Designing a minibinder against ribosomal protein bL25

The binder covers a patch of strands and loops on Blochmannia bL25, a protein of the large ribosomal subunit. It is an 83-residue minibinder that meets this surface mainly with two strands and a helix. All structures are predicted, and binding effects are judged from those computed complexes, with nothing measured.

Target sequence: MLIIKAILRTEIKKSITRKIRKNGGCPAVIYNKNKSPNINVQLSNKDLSHPENVHYFLKNNKVQILINNEFTITAKIQDVQYHPYKSNIIHIDFIHITTQSRS

Starting binder: SPKFAITTELKSEDNVTIEVRLVDDDDDDDDGRLRLRFTRKPDGTVDLDFDPSDKLPPTILQRMLAIAFNAYRELMKKLEALQ

Backbone model:
Amino acid sequence: MLIIKAILRTEIKKSITRKIRKNGGCPAVIYNKNKSPNINVQLSNKDLSHPENVHYFLKNNKVQILINNEFTITAKIQDVQYHPYKSNIIHIDFIHITTQSRS
Amino acid sequence: SPKFAITTELKSEDNVTIEVRLVDDDDDDDDGRLRLRFTRKPDGTVDLDFDPSDKLPPTILQRMLAIAFNAYRELMKKLEALQ
């Protein structure tokens, strides 16, 4: 299972999002089934562009998101937005998956 | 500015639930809550699960997440100090 390093974003303004992308980062959101919380993080485009990671950005791939090197969230990749002319990713949506089974 | 209340439920050293609530809501039916479950795995990483809740403003939610993460860190520091 792929582990993606992320940093929790405390500011979500458009100017911050542009700065993230300018510095080689990728803004992302972890959704919780159309309800709160929607968790905003930033990833590194360098890590996302590694050849061994490219296949994980197809839909329905299960990943672990390591936030601030402390906390792991299991999620599925819901959507990936690519730059129209470049191979870099400009936004990712994840769906949170509960790690504890309930029946 | 909004105020937050924190409730901690320690089931074990490896299983902690932290709930952050918005306090200055004038409407009892409109209480904002964030409930997180922290599970420490054998490899030392901490898994995080979220309970679904009613929609919160994004900036409030990110502050509540930061509060919950800090509360977990402080709890773990206190538990380590007792050993």

Each mutant is built on and compared with the working design, the best so far. Residues belong to the binder unless labelled as the target's.

1. Problem: Does predicted binding rise after F38Y+Q62K+R73K? Solution: No, it falls sharply, and no reliable complex emerges. In the starting design, strand residue F38 rests on target F71. On the helix, Q62 hydrogen-bonds to the backbone of target R9, and R73 forms a salt bridge with target E70. Any of the replacements could be responsible.

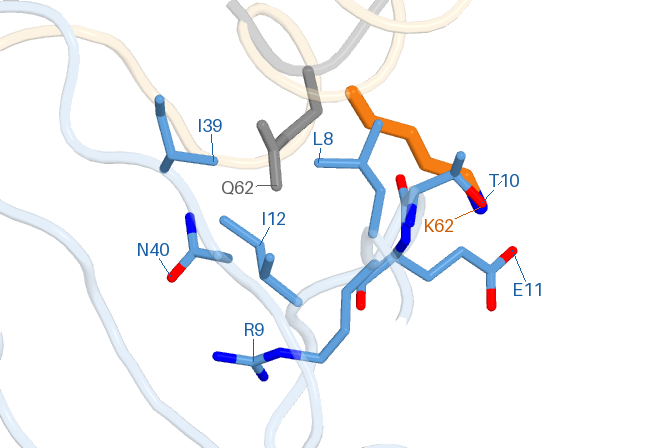
Q62K overlaid on the earlier pose near target R9 and N40, with the old side chain gray, the new one orange and target residues blue. Dashes in these pictures mark polar contacts in a single prediction; the text counts only contacts that most of the models share.

2. Problem: What does F69L+R73N do to predicted affinity? Solution: It reduces it. On the helix, the smaller L69 keeps target F71 but no longer reaches target L8, while N73 trades the salt bridge to target E70 for a hydrogen bond. These losses apparently outweigh new hydrogen bonds along strand 4.

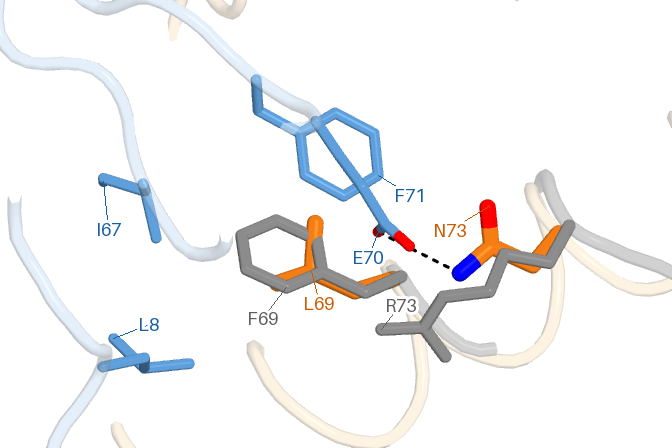
F69L+R73N beside target L8, E70 and F71.

3. Problem: Does Q62N+F69M hurt modelled binding? Solution: No, it helps, and this becomes the working design. The shorter N62 keeps the bond to the backbone of target R9 and also engages target N40. Flexible M69 keeps target F71 and exchanges target L8 for target I67. Either replacement, or both, may explain the gain.

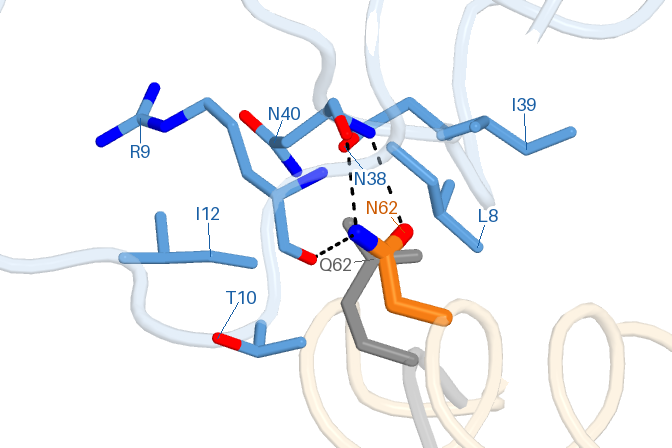
Q62N among target R9, I12 and N40.

4. Problem: What is the impact of K41E+L48R+L56K on predicted binding strength? Solution: It decreases greatly, leaving no dependable pose. K41 only grazes the target, but L48, on strand 4, lies against target F71 and I73, and loop residue L56 against target P37. Placing charges on these nonpolar surfaces is the likely problem.

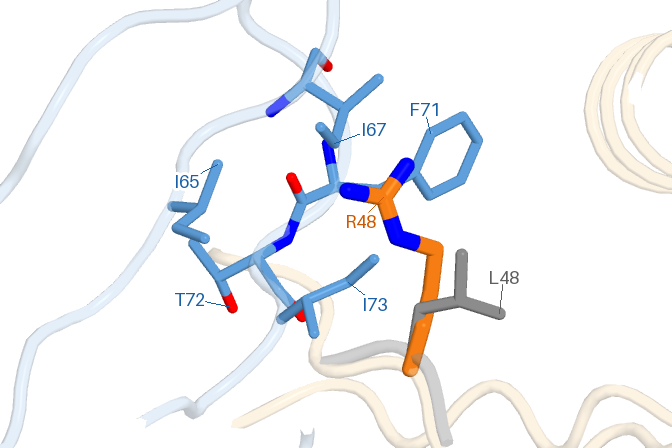
L48R overlaid on the earlier pose near target F71 and I73.

5. Problem: Is F38L+L48Y+R73Q a stronger predicted binder than the working design? Solution: No, far weaker, with no trustworthy placement. F38, L48 and R73 all contact the target's E70 to I73 stretch. Tyrosine may crowd the leucine's site, though losing the ring at 38 or the charge at 73 could also matter.

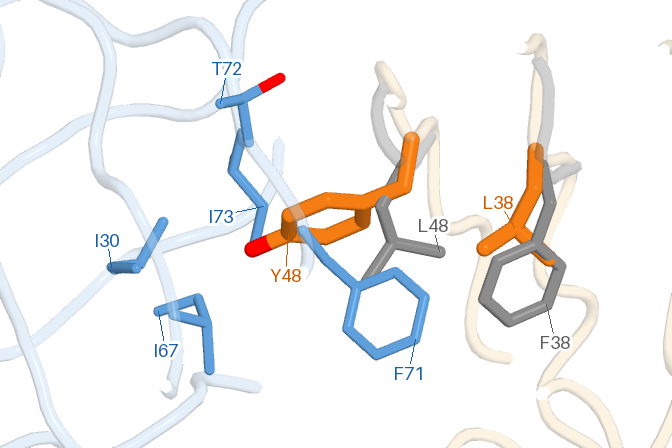
L48Y+F38L overlaid on the earlier pose around target F71 and I73.

6. Problem: Does computed binding rise after F50D+A66E+R73M? Solution: No, it plunges, and the complex is left uncertain. F50 reaches from strand 4 into a largely hydrophobic site including target I30, I39, I73 and H96, where aspartate would probably be costly to bury. E66 also puts charge near target L8, and M73 cannot form a salt bridge.

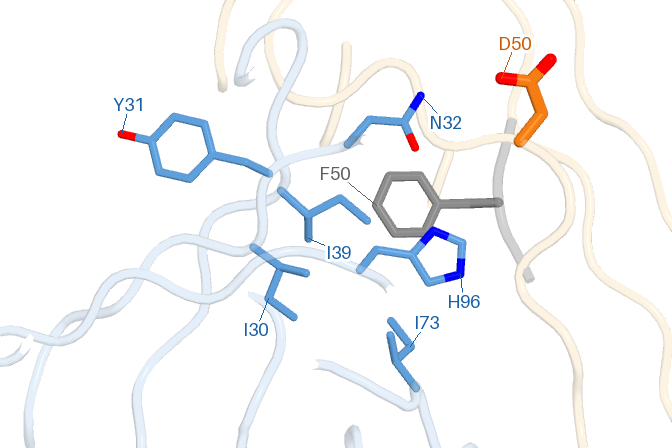
F50D overlaid on the earlier pose among target I30, I39, I73 and H96.

7. Problem: What does D47K+L56E do to expected affinity? Solution: It reduces it greatly, and no convincing pose remains. Strand residue D47 accepts a hydrogen bond from target T72, a role lysine cannot fill. E56 replaces the loop's nonpolar contact with target P37 with a charge. Either could be to blame.

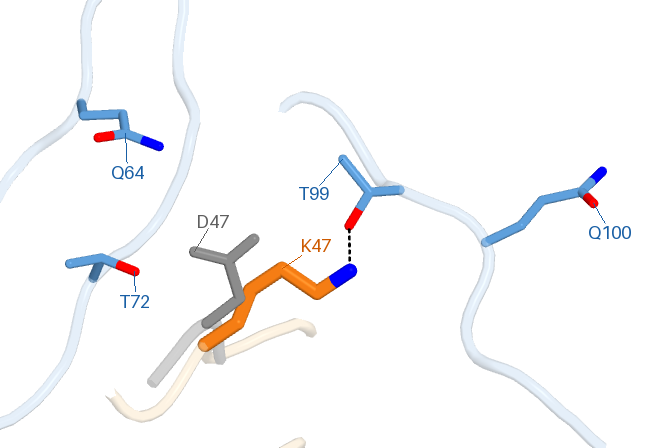
D47K near target T72, T99 and Q100.

8. Problem: Does R37K+D49Y+Y72G hurt predicted binding? Solution: Yes, it does. On the strands, K37 lets go of target Q100, and Y49 lies against target H96 and T98 without aspartate's hydrogen bonds to target H96 and T99. On the helix, G72 has no side chain to cover target F71. Both polar and nonpolar losses probably contribute.

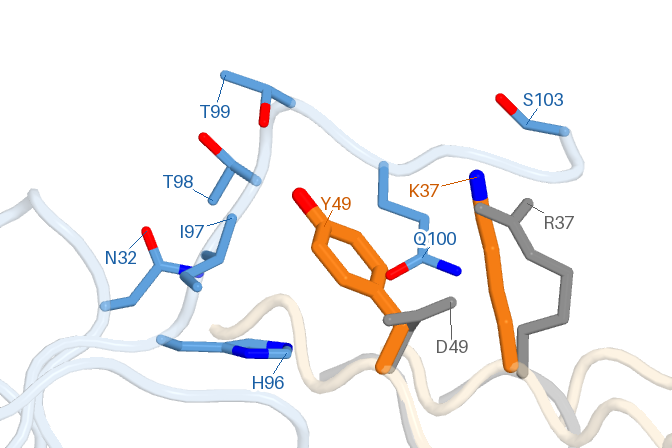
D49Y+R37K near target H96, T98, T99 and Q100.

9. Problem: How does V46I+D51F+L65V affect modelled binding strength? Solution: It increases, and all three replacements are carried forward. I46 preserves packing on target F71 and backbone pairing with target T72. F51 only brushes target S36 and P37, while helix residue V65 keeps target L8 but loses target I39. The benefit may be indirect, since L34 and F50 now reach target P37 and S53 pairs with the backbone of target S36.

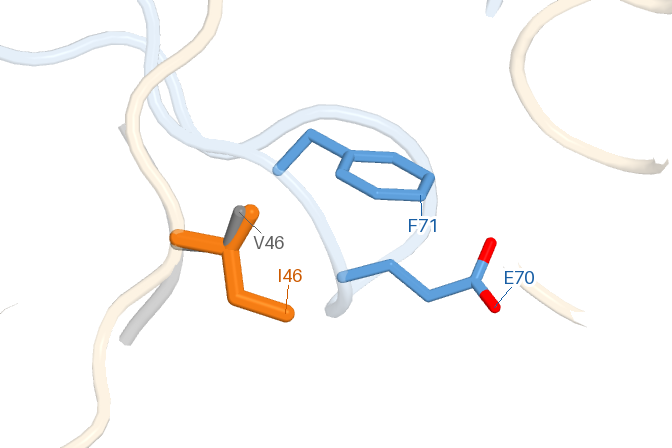
V46I beside target E70 and F71.

10. Problem: Is R37K+L61Q predicted to bind more strongly than the working design? Solution: No, much more weakly. K37 leaves target Q100, and helix residue Q61 swaps nonpolar packing on target P37 for hydrogen bonds to the backbone of target P37 and N38. The binder shifts, and L48 loses target F71 and its pairing with target T72, which suggests that new bonds cannot compensate for a disturbed strand.

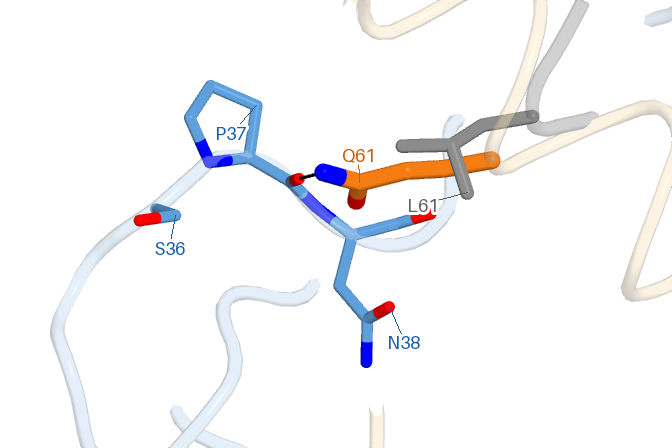
L61Q beside target S36, P37 and N38.

11. Problem: Does predicted binding rise after N62Y+R73K? Solution: No, it drops steeply, without a credible pose. A bulky ring may not fit where N62 bonds to target R9 and N40. Lysine keeps the charge facing target E70, but with different reach, and its share of the loss is unknown.

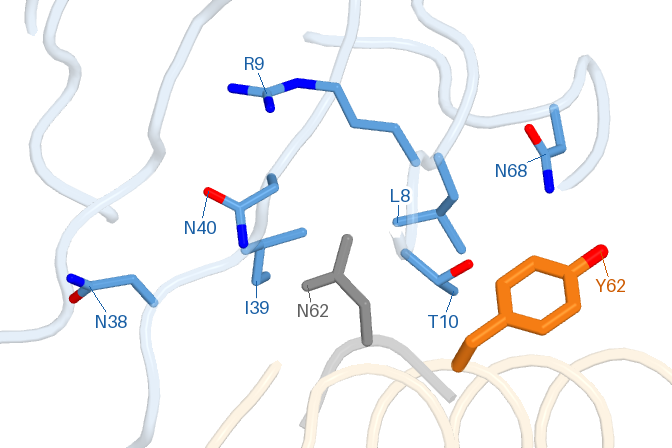
N62Y near target R9, T10 and N40.

12. Problem: What does F51L+A66L do to computed affinity? Solution: It reduces it greatly. L51 makes no lasting contact, while L66 presses on target L8, which alanine only grazes. The pose moves, and L48 again parts from target F71 and T72. Extra bulk on this helix face may push the binder out of place.

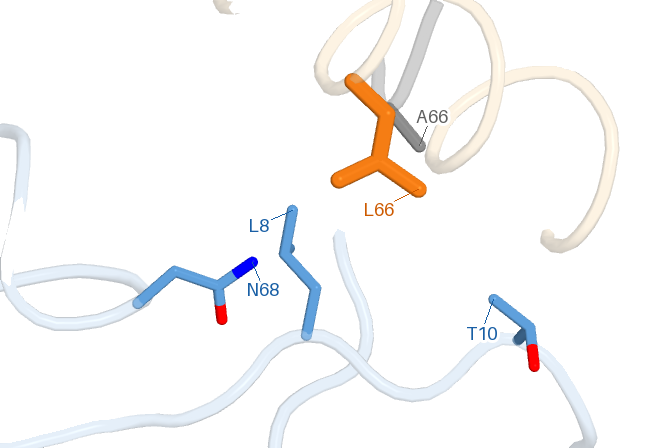
A66L near target L8, T10 and N68.

13. Problem: Does F51D+L61F hurt expected binding? Solution: Yes, it weakens it. D51 gains a salt bridge with target K35, and F61 spreads over target P37, N38 and I39. However, the L34, F50 and S53 contacts gained in mutant 9 disappear. The contacts alone do not settle which replacement is costly.

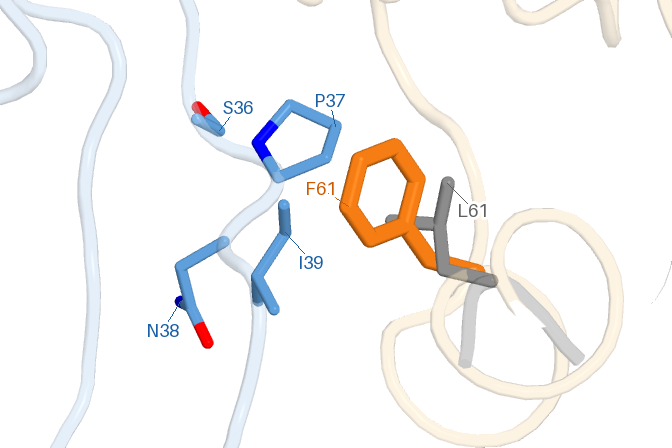
L61F against target P37, N38 and I39.

14. Problem: What is the impact of R37D+D47E on predicted binding strength? Solution: It increases, giving a new working design. D37 gives up target Q100, but the longer E47 hydrogen-bonds to target T74 and lies against target T72 and T99, plausibly securing the strand. F50 adds target Y31, and P52 meets target N32 and P37. The contacts lost in mutant 13 vanish here too, so they seem dispensable.

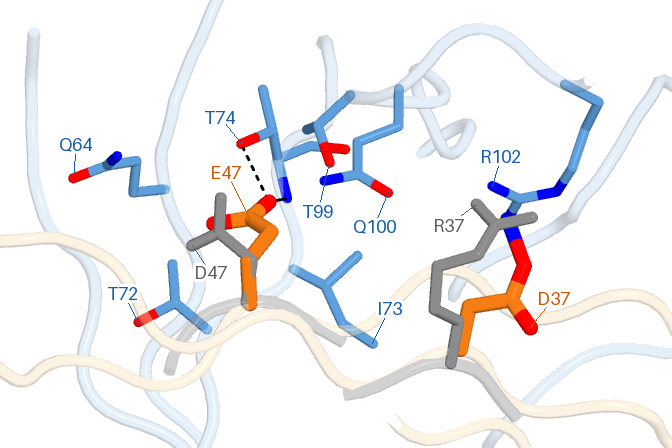
D47E+R37D near target T72, T74, T99 and Q100.

15. Problem: Is D29P+L48M+P58D a stronger modelled binder than the working design? Solution: No, it is about equivalent and is set aside. Loop position 29 stays off the target. M48, nonpolar and flexible, reproduces leucine's contacts with target F71, T72 and I73. On the helix, D58 adds hydrogen bonds to target N38 and N40, with no clear net benefit.

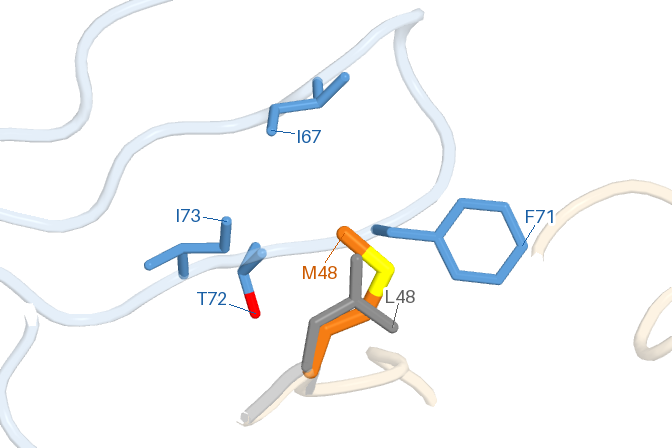
L48M beside target F71, T72 and I73.

16. Problem: Does computed binding rise after F51V+P52R+S53N? Solution: No, it falls. At the end of strand 4, V51 loses target T98, and R52 loses proline's contacts with target N32 and P37. N53 bonds to target N32, but F50 slips from target I30 and Y31, suggesting that its neighbours help seat it.

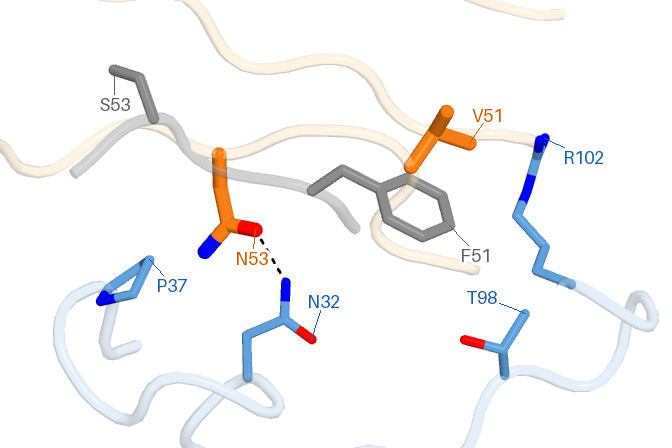
S53N+F51V near target N32, P37 and T98.

17. Problem: What does F38W+N62D do to predicted affinity? Solution: It reduces it drastically, and the pose becomes unreliable. Tryptophan may be too large for the site on target F71. Aspartate matches asparagine's size but lacks its hydrogen-bond donor, probably a poor trade beside the backbone of target R9.

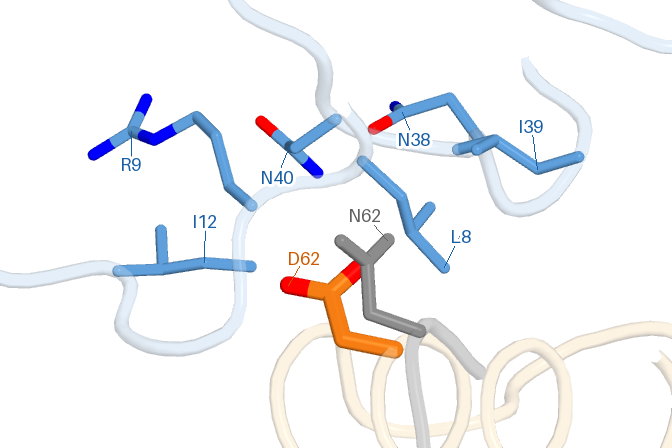
N62D overlaid on the earlier pose near target R9, I12 and N40.

18. Problem: Does I46L+N62A hurt modelled binding? Solution: Yes, it lowers it. L46 retains the contacts with target F71 and T72, whereas A62 rests on target T10 and forfeits the hydrogen bonds to target R9 and N40. That makes position 62 the likelier cause, though neither replacement is tested alone.

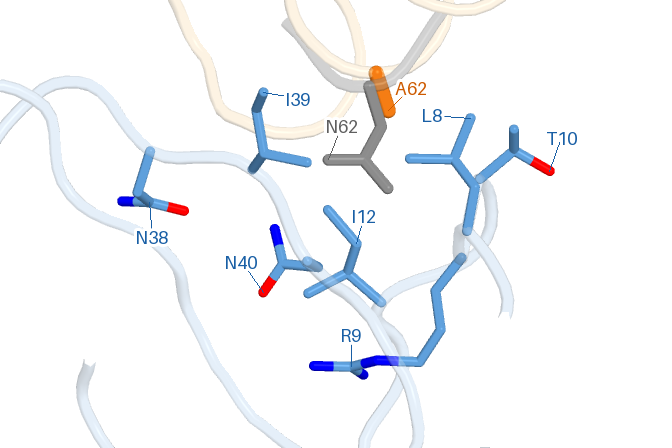
N62A near target R9, T10 and N40.

The best design is mutant 14, which carries R37D+V46I+D47E+D51F+Q62N+L65V+F69M. It has a confidently modelled interface and is predicted to bind far better than the start.

Final binder: SPKFAITTELKSEDNVTIEVRLVDDDDDDDDGRLRLDFTRKPDGTIELDFFPSDKLPPTILNRMVAIAMNAYRELMKKLEALQ

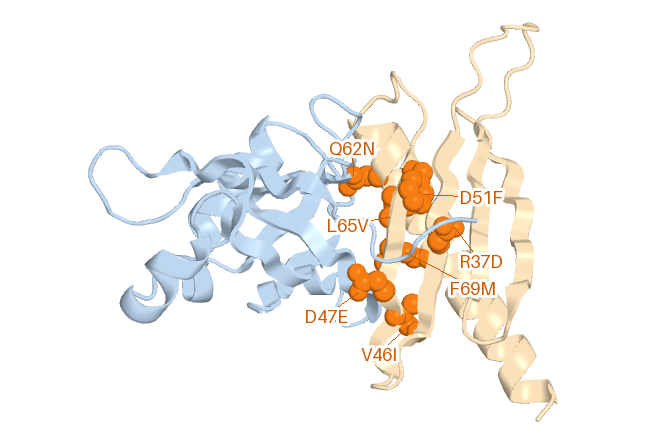
The final complex, with the target pale blue, the binder pale orange and side chains that differ from the start as orange spheres.

Because every mutant combines replacements, preferences at single positions are inferences. The predictions favor a strand that pairs through positions 46 and 48 with the backbone of target T72, with nonpolar cover for target F71 from F38, I46, L48, M69 and Y72. Methionine also appears acceptable at 48. F50 occupies the site around target I30, I39, I73 and H96, flanked by F51 and P52, while L56 and L61 cover target P37 and V65 meets target L8.

The favored polar groups are E47 for target T74, D49 for target H96 and T99, a small neutral amide at 62 for target R9 and N40, and R73 for target E70. The predictions argue against charge at 48, 50 or 56, large side chains at 62 or 66, replacing F38, and any new contact that comes at the cost of the strand pairing.